# Mutating a minibinder against RimM

The target is RimM, a 16S rRNA processing protein from Thermoanaerobacteraceae; the sequence here may represent a single domain. Its binding site combines helices, where leucines and alanines lie among charged side chains, with a neighboring patch of strands.

Target sequence: MVRLVEKIVVTRPVVIKVKLTPRYREILLARLGHALELAERELKRVEAELGQLQGKSQAEALEHLRREKVAARDRLRQQYESVKNLPLGTELVQGRTESLVEVGVGDEASRLGPVEIVIEEGKIVAVREQGL

Starting binder, 78 residues: SEKERIAVEALERLKSKGYEQYSELYRLFREFLEEKEKGNELAALILKSKVKDEYLFAIVFPPPEDQKKLDEVLSVIQ

Folding the sequences together gives this model.
């Protein structure tokens, strides 16, 4: 006996974007400024500990850690300048997730493709389907 | 500890949303707790520092509703 399945549920990618407004830019710059301040404090702490250590093995591990802290600080600086200079209306990726979608024989293949959800000031202002 | 348990639970909920930054934060946080439990003080210190870095990147772009869960992570690593 053959059982026909009319529709099934699968996942599709979802990209959540937030439109850059003057208010959102201020929020992001404040968050980045705070994160950068914390990163700079951590770097100074690691540098101070390196100055106190004389053993090779501990110094090597802390030197690796210092380089990672420098990279983290530099990445945050780069993000800060990017957000500062982006045009208003730029859509920034907040995150990527998945949604459930029902598909069956006859549906457009684009139903399996990604969806973009654009948020502006706390409201969804666009839902866009991307093709395969 | 209870703070650690709560933070793991919060990160599991965040990880389930599928965002890459939450998955990386969760992975590092679990490694940190594992090394701490083993008594590997240097490894735990290094991992704690990496968790702090990943936390900083995770707090920049999160949806507003995720901030409280991220606060639970901060309470363990500060």
């Amino acid at each position: 006996m053959v059982r026909l399945v009319e529709k099934i549920v699968v996942t599709r990618p979802v990209v959540i974007k937030v439109k850059l407004t003057p208010r959102y830019r201020e929020i992001l710059l404040a968050r980045l400024g705070h994160a950068l301040e914390l990163a700079e404090r951590e770097l100074k702490r690691v540098e101070a500990e390196l100055g106190q250590l004389q053993g090779k093995s501990q110094a090597e591990a802390l030197e690796h850690l210092r380089r990672e802290k420098v990279a983290a600080r530099d990445r945050l600086r780069q993000q800060y300048e990017s957000v500062k200079n982006l045009p208003l209306g730029t859509e920034l990726v907040q995150g990527r997730t998945e949604s459930l979608v029902e598909v069956g024989v006859g549906d457009e293949a684009s139903r399996l493709g990604p969806v973009e959800i654009v948020i502006e000031e706390g409201k969804i202002v666009a839902v866009r389907e991307q093709g395969l | 500890s209870e703070k650690e348990r709560i933070a793991v639970e919060a990160l599991e909920r965040l990880k389930s949303k599928g965002y890459e930054q939450y998955s990386e934060l969760y992975r590092l946080f679990r490694e940190f707790l594992e090394e701490k439990e083993k008594g590997n003080e240097l490894a735990a210190l290094i991992l704690k520092s990496k968790v702090k870095d990943e936390y900083l990147f995770a707090i920049v772009f999160p949806p507003p509703e995720d901030q409280k869960k991220l606060d639970e992570v901060l309470s363990v690593i500060q």

All structures and outcomes below are model predictions, and experiments might show something different.

The binder's third helix supplies most of the starting interface. Its Leu56, Phe57 and Val60 meet largely nonpolar surface, while Ser49, Lys52 and Asp53 engage charged target residues. Each candidate mutates the binder and is compared with the baseline, the best design so far.

## Proline 64 to glutamate

Glutamate at this position in helix 4 is predicted to stabilize the complex. Proline has no lasting target contact, whereas the new carboxylate forms a salt bridge with target Arg31, the likely source of the gain. Binder Leu56 also reaches target Leu76. Glu64 enters the baseline.

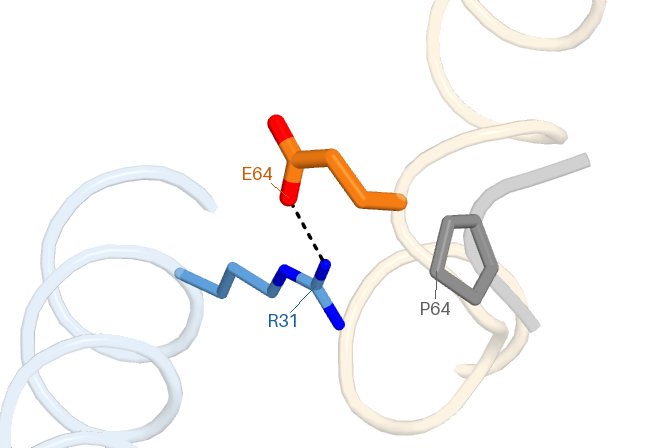
Proline 64 to glutamate beside target Arg31, with the old side chain gray, the new one orange and target residues blue. Only one of the repeated predictions is pictured each time, with dashes for its possible hydrogen bonds; a bond that most other predictions lack is treated as absent in the text.

## Glutamate 64 to methionine

With methionine here, the candidate is predicted to bind more weakly. It trades the salt bridge to target Arg31 for nonpolar contact with target Ile27, apparently a poor exchange. Glu64 stays.

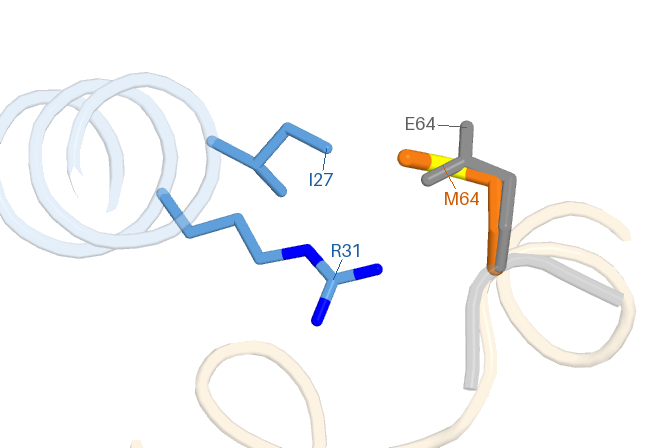
Glutamate 64 to methionine, with target Ile27 and Arg31.

## Serine 49 to tyrosine and glutamine 67 to aspartate

This pair is predicted to destabilize the complex greatly and is dropped. In the baseline, Ser49 on helix 3 lies against target Leu65 and hydrogen-bonds to target Lys69, while Gln67 on helix 4 meets target Arg31. Tyrosine may be too bulky, but the candidate cannot be placed reliably, so its contacts are unknown.

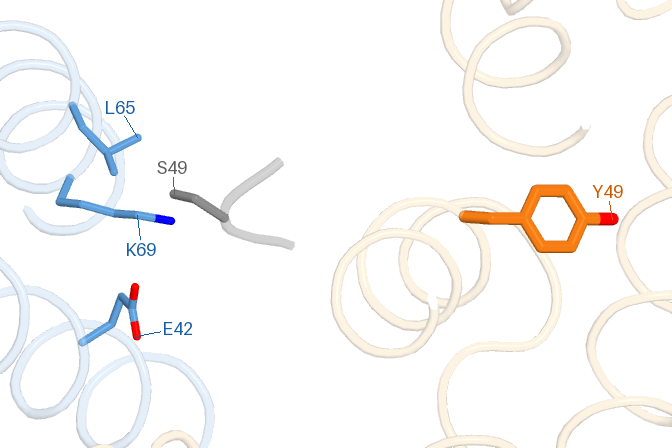
Serine 49 to tyrosine, overlaid on the baseline pose, with target Glu42, Leu65 and Lys69.

## Glycine 18 to glutamine and leucine 56 to tyrosine

Together these mutations are predicted to diminish binding. Loop position 18 only grazes the target strands either way. Tyr56 keeps target Leu38, Ala39 and Leu76 but loses Ala35, and binder Tyr19 and Phe57 also lose packing. The larger ring may shift the binder's seating. Neither change is kept.

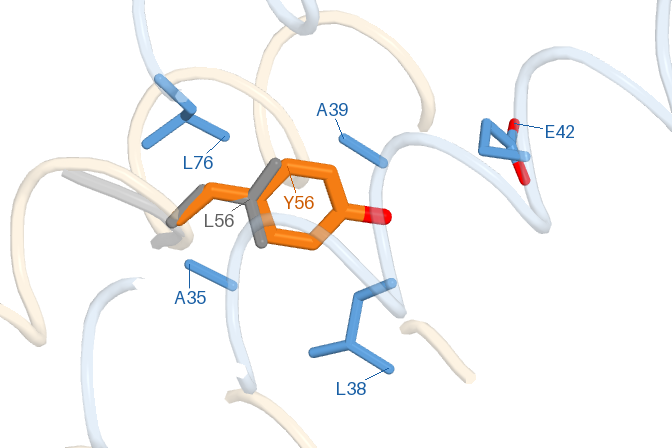
Leucine 56 to tyrosine among target Ala35, Leu38, Ala39 and Leu76.

## Glutamate 20 to aspartate and isoleucine 59 to tyrosine

Much weaker binding is predicted, so the baseline stands. On helix 2, Asp20 preserves the backbone hydrogen bond to target Arg96. On helix 3, Tyr59 leaves target Ala35 for Arg31 and His34, perhaps crowding out binder Glu64, whose salt bridge disappears. Binder Lys17 also loses its hydrogen bond to target Thr97.

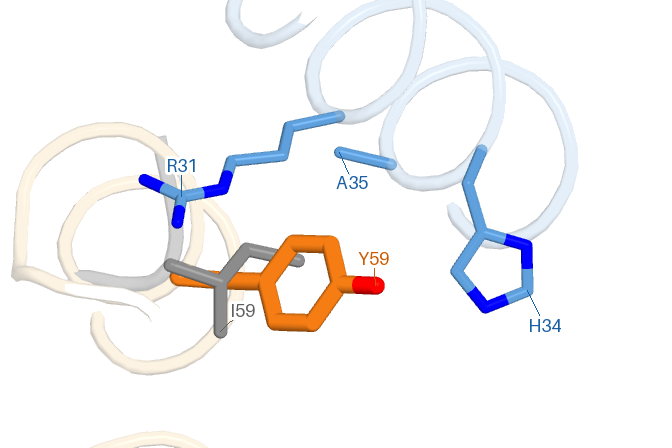
Isoleucine 59 to tyrosine, with target Arg31, His34 and Ala35.

## Isoleucine 59 to valine

Shortening this side chain is predicted to destabilize the complex. Valine gives up the contact with target Ala35 and only skims Arg31, although binder Phe57 gains target Gln79. Since both smaller and larger replacements lose Ala35, isoleucine seems well sized, and it stays.

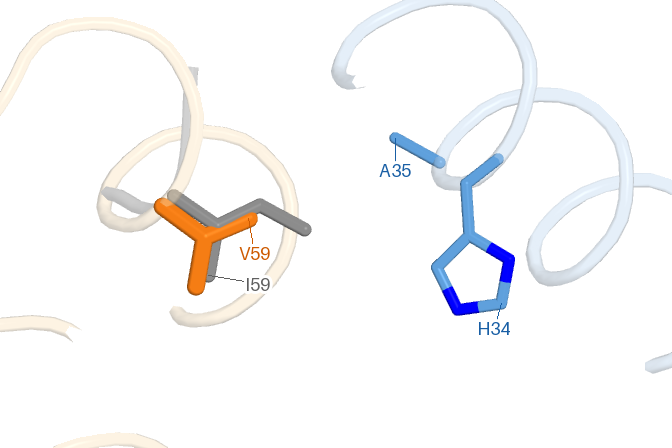
Isoleucine 59 to valine near target His34 and Ala35.

## Serine 49 to proline and glutamine 78 to glutamate

These substitutions are predicted to diminish binding sharply and are discarded. No dependable arrangement of the complex emerges. The original Gln78, at the chain's end, hardly reaches target Arg45, so suspicion falls on proline, which could distort helix 3 and lacks serine's hydroxyl for bonding to target Lys69.

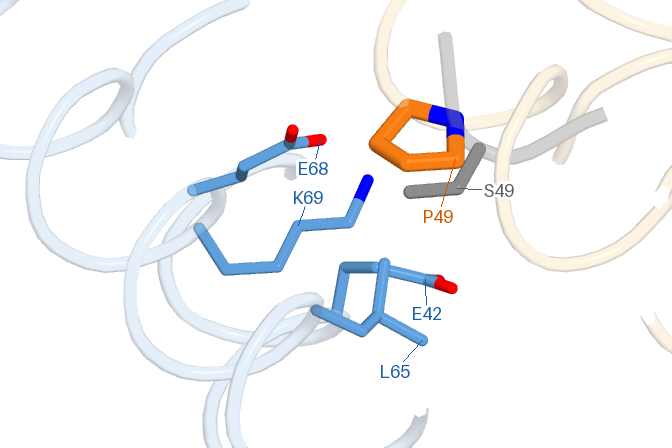
Serine 49 to proline, with target Glu42, Leu65, Glu68 and Lys69.

## Glutamine 78 to lysine

A terminal lysine leaves predicted binding essentially unchanged. A marginal approach to target Arg45 gives way to no persistent contact, suggesting that this side chain contributes little. The baseline keeps Gln78.

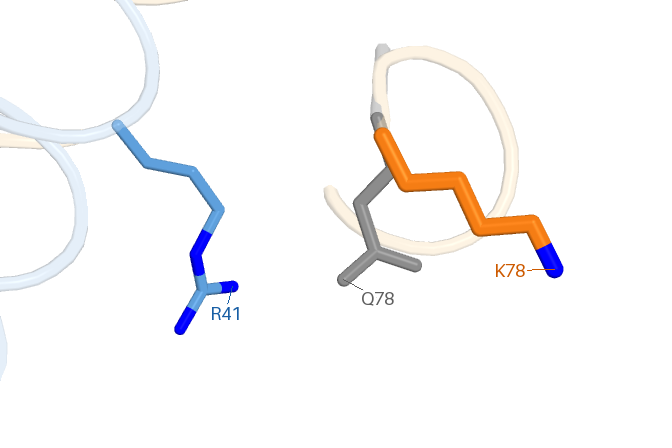
Glutamine 78 to lysine, with target Arg41.

## Glutamine 21 to lysine and phenylalanine 61 to proline

The candidate is predicted to bind far more weakly and is set aside. In the baseline, Gln21 on helix 2 and Phe61 in the loop after helix 3 both hydrogen-bond with target Gln94, and the ring covers target Leu28. Proline removes that ring and restricts the backbone, a plausible cost, though the new binding geometry is uncertain.

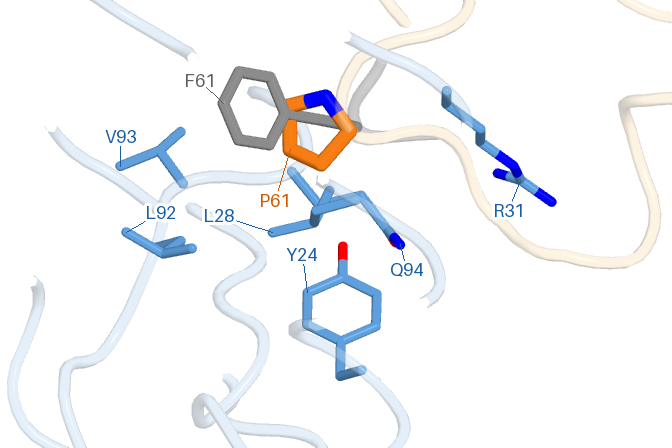
Phenylalanine 61 to proline, with target Tyr24, Leu28, Leu92 and Gln94.

## Aspartate 53 to glutamate and phenylalanine 57 to isoleucine

These helix 3 mutations are predicted to destabilize the complex severely. Asp53 normally pairs with target Lys69, and Phe57 rests against target Ala72, Arg75 and Leu76. Charge and hydrophobic character are conserved, so length and shape probably matter, but there is no trustworthy pose to inspect. Both originals remain.

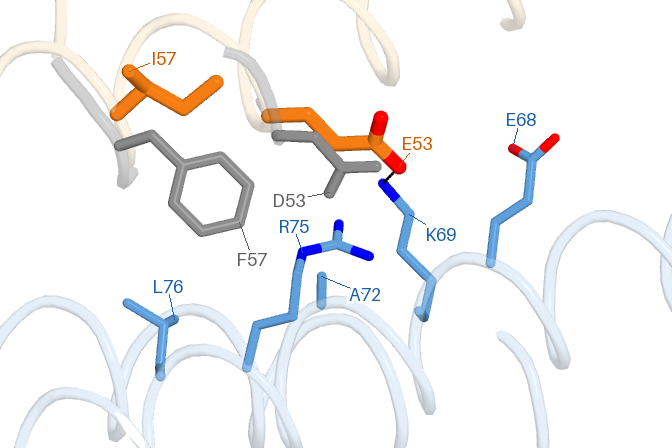
Aspartate 53 to glutamate and phenylalanine 57 to isoleucine, with target Lys69, Ala72, Arg75 and Leu76.

## Tyrosine 19 to isoleucine and lysine 52 to asparagine

Predicted binding is about the same, and the baseline holds. Loop residue 19 loses its packing against target Ile16 and Thr97, and residue 52 its salt bridge to target Glu42. Possible compensation comes from removing a positive charge near target Arg45, and from new contacts by binder Phe57, Phe61 and Leu74.

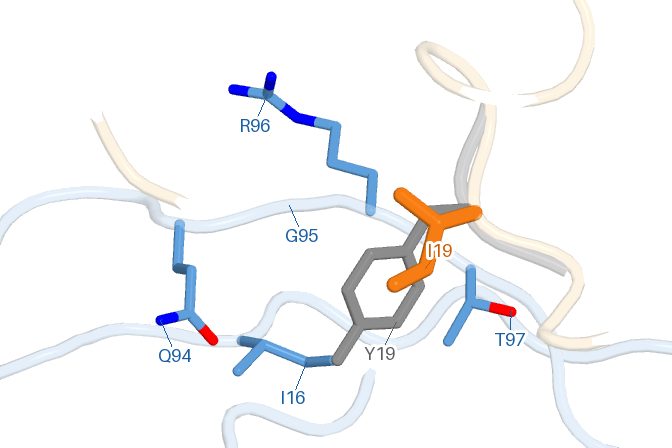
Tyrosine 19 to isoleucine beside target Ile16 and Gln94 through Thr97.

## Tyrosine 19 to leucine and valine 60 to leucine

The two leucines are predicted to diminish binding greatly and are not retained. Leu19 only brushes the strands, while Leu60 keeps target Leu32 and gains Leu76 but loses the backbone hydrogen bond to Arg31. Binder Leu56 and Phe57 lose packing too. Since the previous candidate tolerates losing Tyr19, crowding at position 60 is the likelier cause.

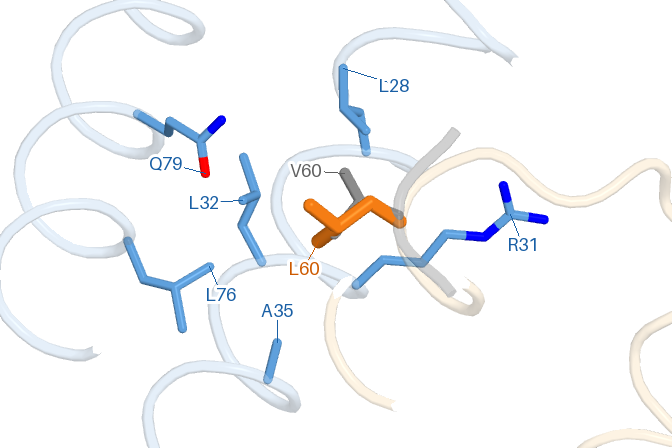
Valine 60 to leucine among target Arg31, Leu32 and Leu76.

## Leucine 45 to lysine and glutamine 67 to glutamate

With these added charges, the candidate is predicted to bind much more weakly. Lys45 on helix 3 exchanges a faint contact with target Leu62 for a salt bridge to target Glu49. Glu67 pairs with target Arg31, but binder Glu64 loses that partner, suggesting competition. The contacts do not fully explain so large a loss. The baseline is unchanged.

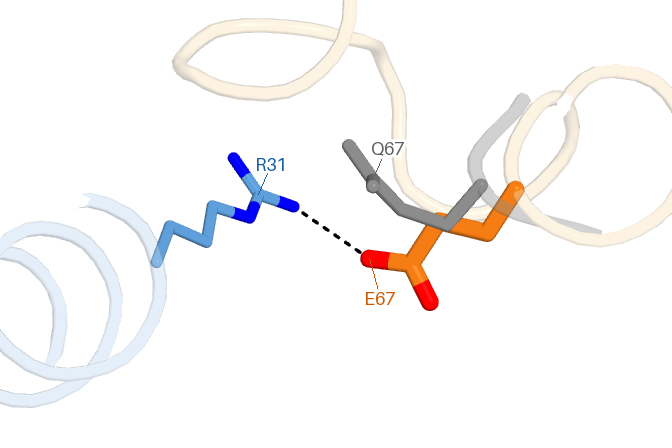
Glutamine 67 to glutamate, with target Arg31.

## Serine 49 to glycine and phenylalanine 61 to histidine

These mutations are predicted to destabilize the complex greatly, and neither is kept. Glycine lacks the hydroxyl that bonds to target Lys69 and may loosen helix 3, while histidine offers a more polar ring where Phe61 meets target Leu28. Either could be responsible, as the binder's placement is too uncertain to tell.

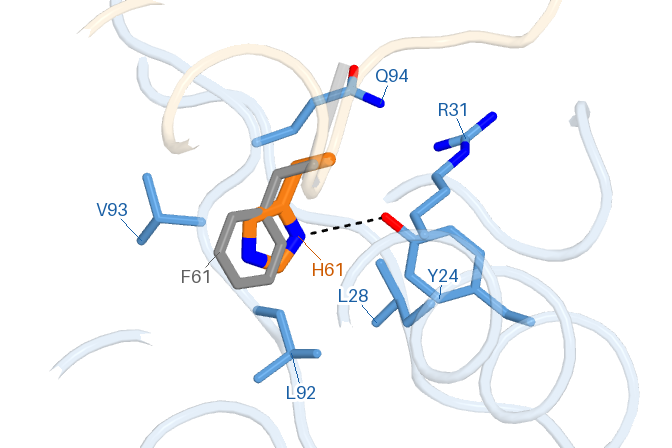
Phenylalanine 61 to histidine, with target Tyr24, Leu28, Leu92 and Gln94.

## Lysine 48 to arginine and glutamine 67 to leucine

This combination is predicted to boost binding greatly. The local contacts do not show why: on helix 3, Lys48 has no regular partner and Arg48 approaches the like-charged target Arg45, while Leu67 touches target Arg31 less than glutamine does. A new salt bridge from binder Lys50 to target Glu68 may contribute. Both mutations join the baseline, with neither credited alone.

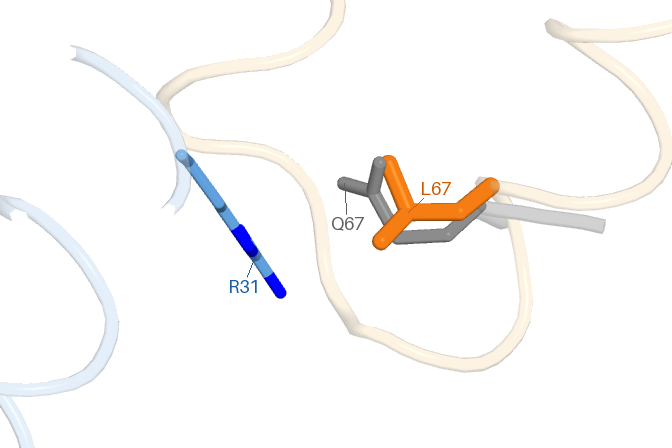
Glutamine 67 to leucine, with target Arg31.

## Leucine 42 to phenylalanine and lysine 50 to arginine

With these helix 3 mutations, the candidate is predicted to bind more tightly. Leu42 scarcely reaches target Ala61, whereas the ring lies across target Gln58, Ala61 and Leu62, plausibly burying more surface. Arg50 preserves the salt bridge to target Glu68. Binder Ile46, Arg48 and Ser49 also gain contacts with target Leu65, Arg45 and Glu42, respectively. Both changes are carried forward.

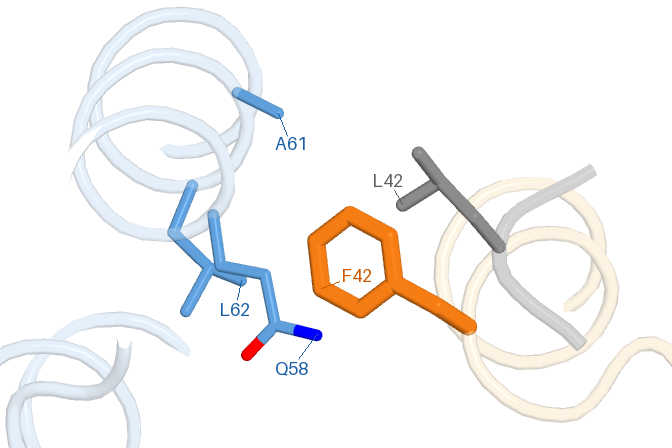
Leucine 42 to phenylalanine, with target Gln58, Ala61 and Leu62.

## Tyrosine 19 to phenylalanine and glutamine 78 to serine

The pair is predicted to leave binding much as it is, so the baseline stays. Phe19 retains tyrosine's packing against target Ile16, Gly95 and Thr97 and adds Gln94, suggesting that the hydroxyl is dispensable. Position 78 loses a backbone hydrogen bond to target Arg45, while binder Lys17 and Phe61 each gain one to the target strands.

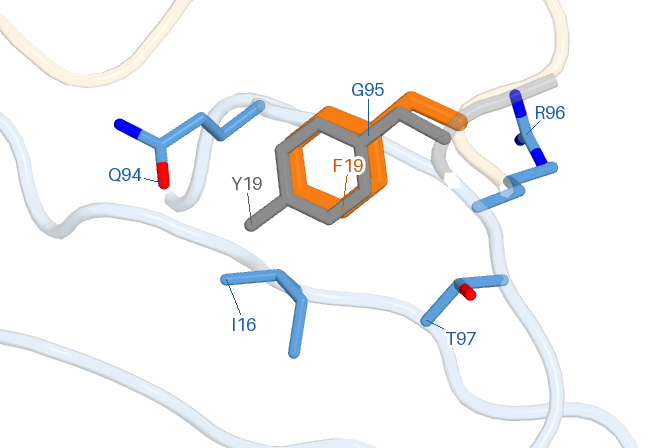
Tyrosine 19 to phenylalanine beside target Ile16 and Gln94 through Thr97.

## Leucine 56 to tyrosine and leucine 74 to lysine

Replacing both leucines is predicted to diminish binding severely, and the candidate is dropped. Each touches target Leu38 in the baseline, Leu74 doing so from helix 4. Tyr56 again accompanies a loss, and a charge beside this nonpolar patch may compound it, though no reliable pose confirms that.

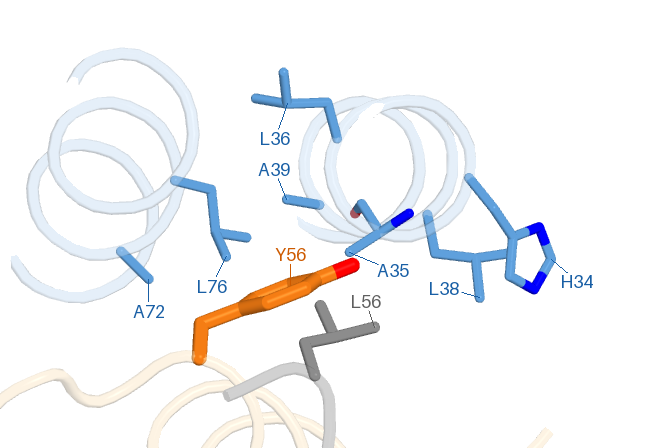
Leucine 56 to tyrosine, overlaid on the baseline pose, with target Ala35, Leu38, Ala39 and Leu76.

## Glutamine 21 to lysine and phenylalanine 42 to tyrosine

This candidate is predicted to bind more weakly and is not adopted. Lys21 loses glutamine's hydrogen bond to the backbone of target Gln94. Tyr42 gains one to the backbone of target Gln58 but leaves Ala61 and Leu62, and binder Ile46, Arg48 and Phe61 lose packing. One new polar contact apparently cannot repay these losses.

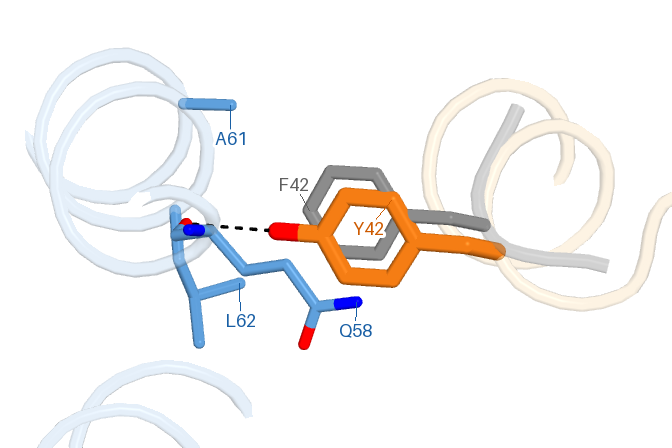
Phenylalanine 42 to tyrosine, with target Gln58, Ala61 and Leu62.

## The final design

The best design carries five mutations: leucine 42 to phenylalanine, lysine 48 to arginine, lysine 50 to arginine, proline 64 to glutamate and glutamine 67 to leucine. It is predicted to bind far more tightly than the starting binder, with a confidently modelled interface.

Final sequence: SEKERIAVEALERLKSKGYEQYSELYRLFREFLEEKEKGNEFAALILRSRVKDEYLFAIVFPPEEDLKKLDEVLSVIQ

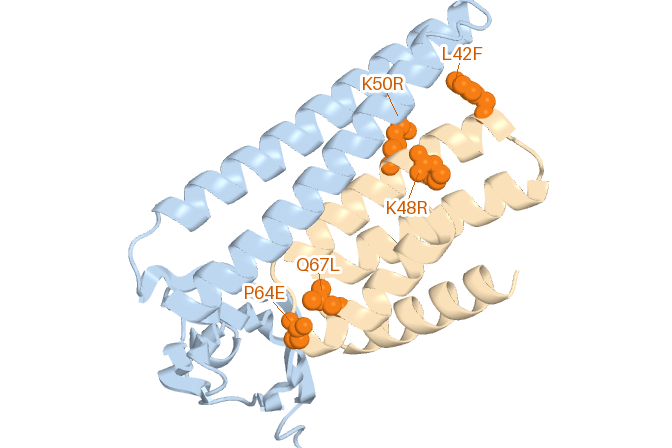
The final complex, with the target pale blue, the binder pale orange and the mutated side chains as orange spheres.

## What this target wants from a binder

The predictions favor a closely fitted nonpolar center on helix 3: aliphatic Leu56, Ile59 and Val60 along target Leu32 to Ala39, and aromatic Phe57 against target Ala72 and Leu76. Phenyl rings at binder positions 42 and 61 extend this surface to target Leu62 and Leu28.

Around that center, they favor a small hydroxyl at 49 and aspartate at 53 facing target Lys69, a positive side chain at 50 facing target Glu68, and glutamate at 64 facing target Arg31. Binder Gln21 and the backbone of Glu20 hydrogen-bond to the target strands. Arg48, which pairs with target Glu42 in the final model, is favored together with Leu67, while positions 19, 52 and 78 appear more tolerant.

The predictions disfavor extra bulk at 56, 59 or 60, a shorter side chain at 59, replacing Ser49 or Phe61, and a second acid near target Arg31. Most of these cautions come from paired mutations, so the blame on any one position remains an inference.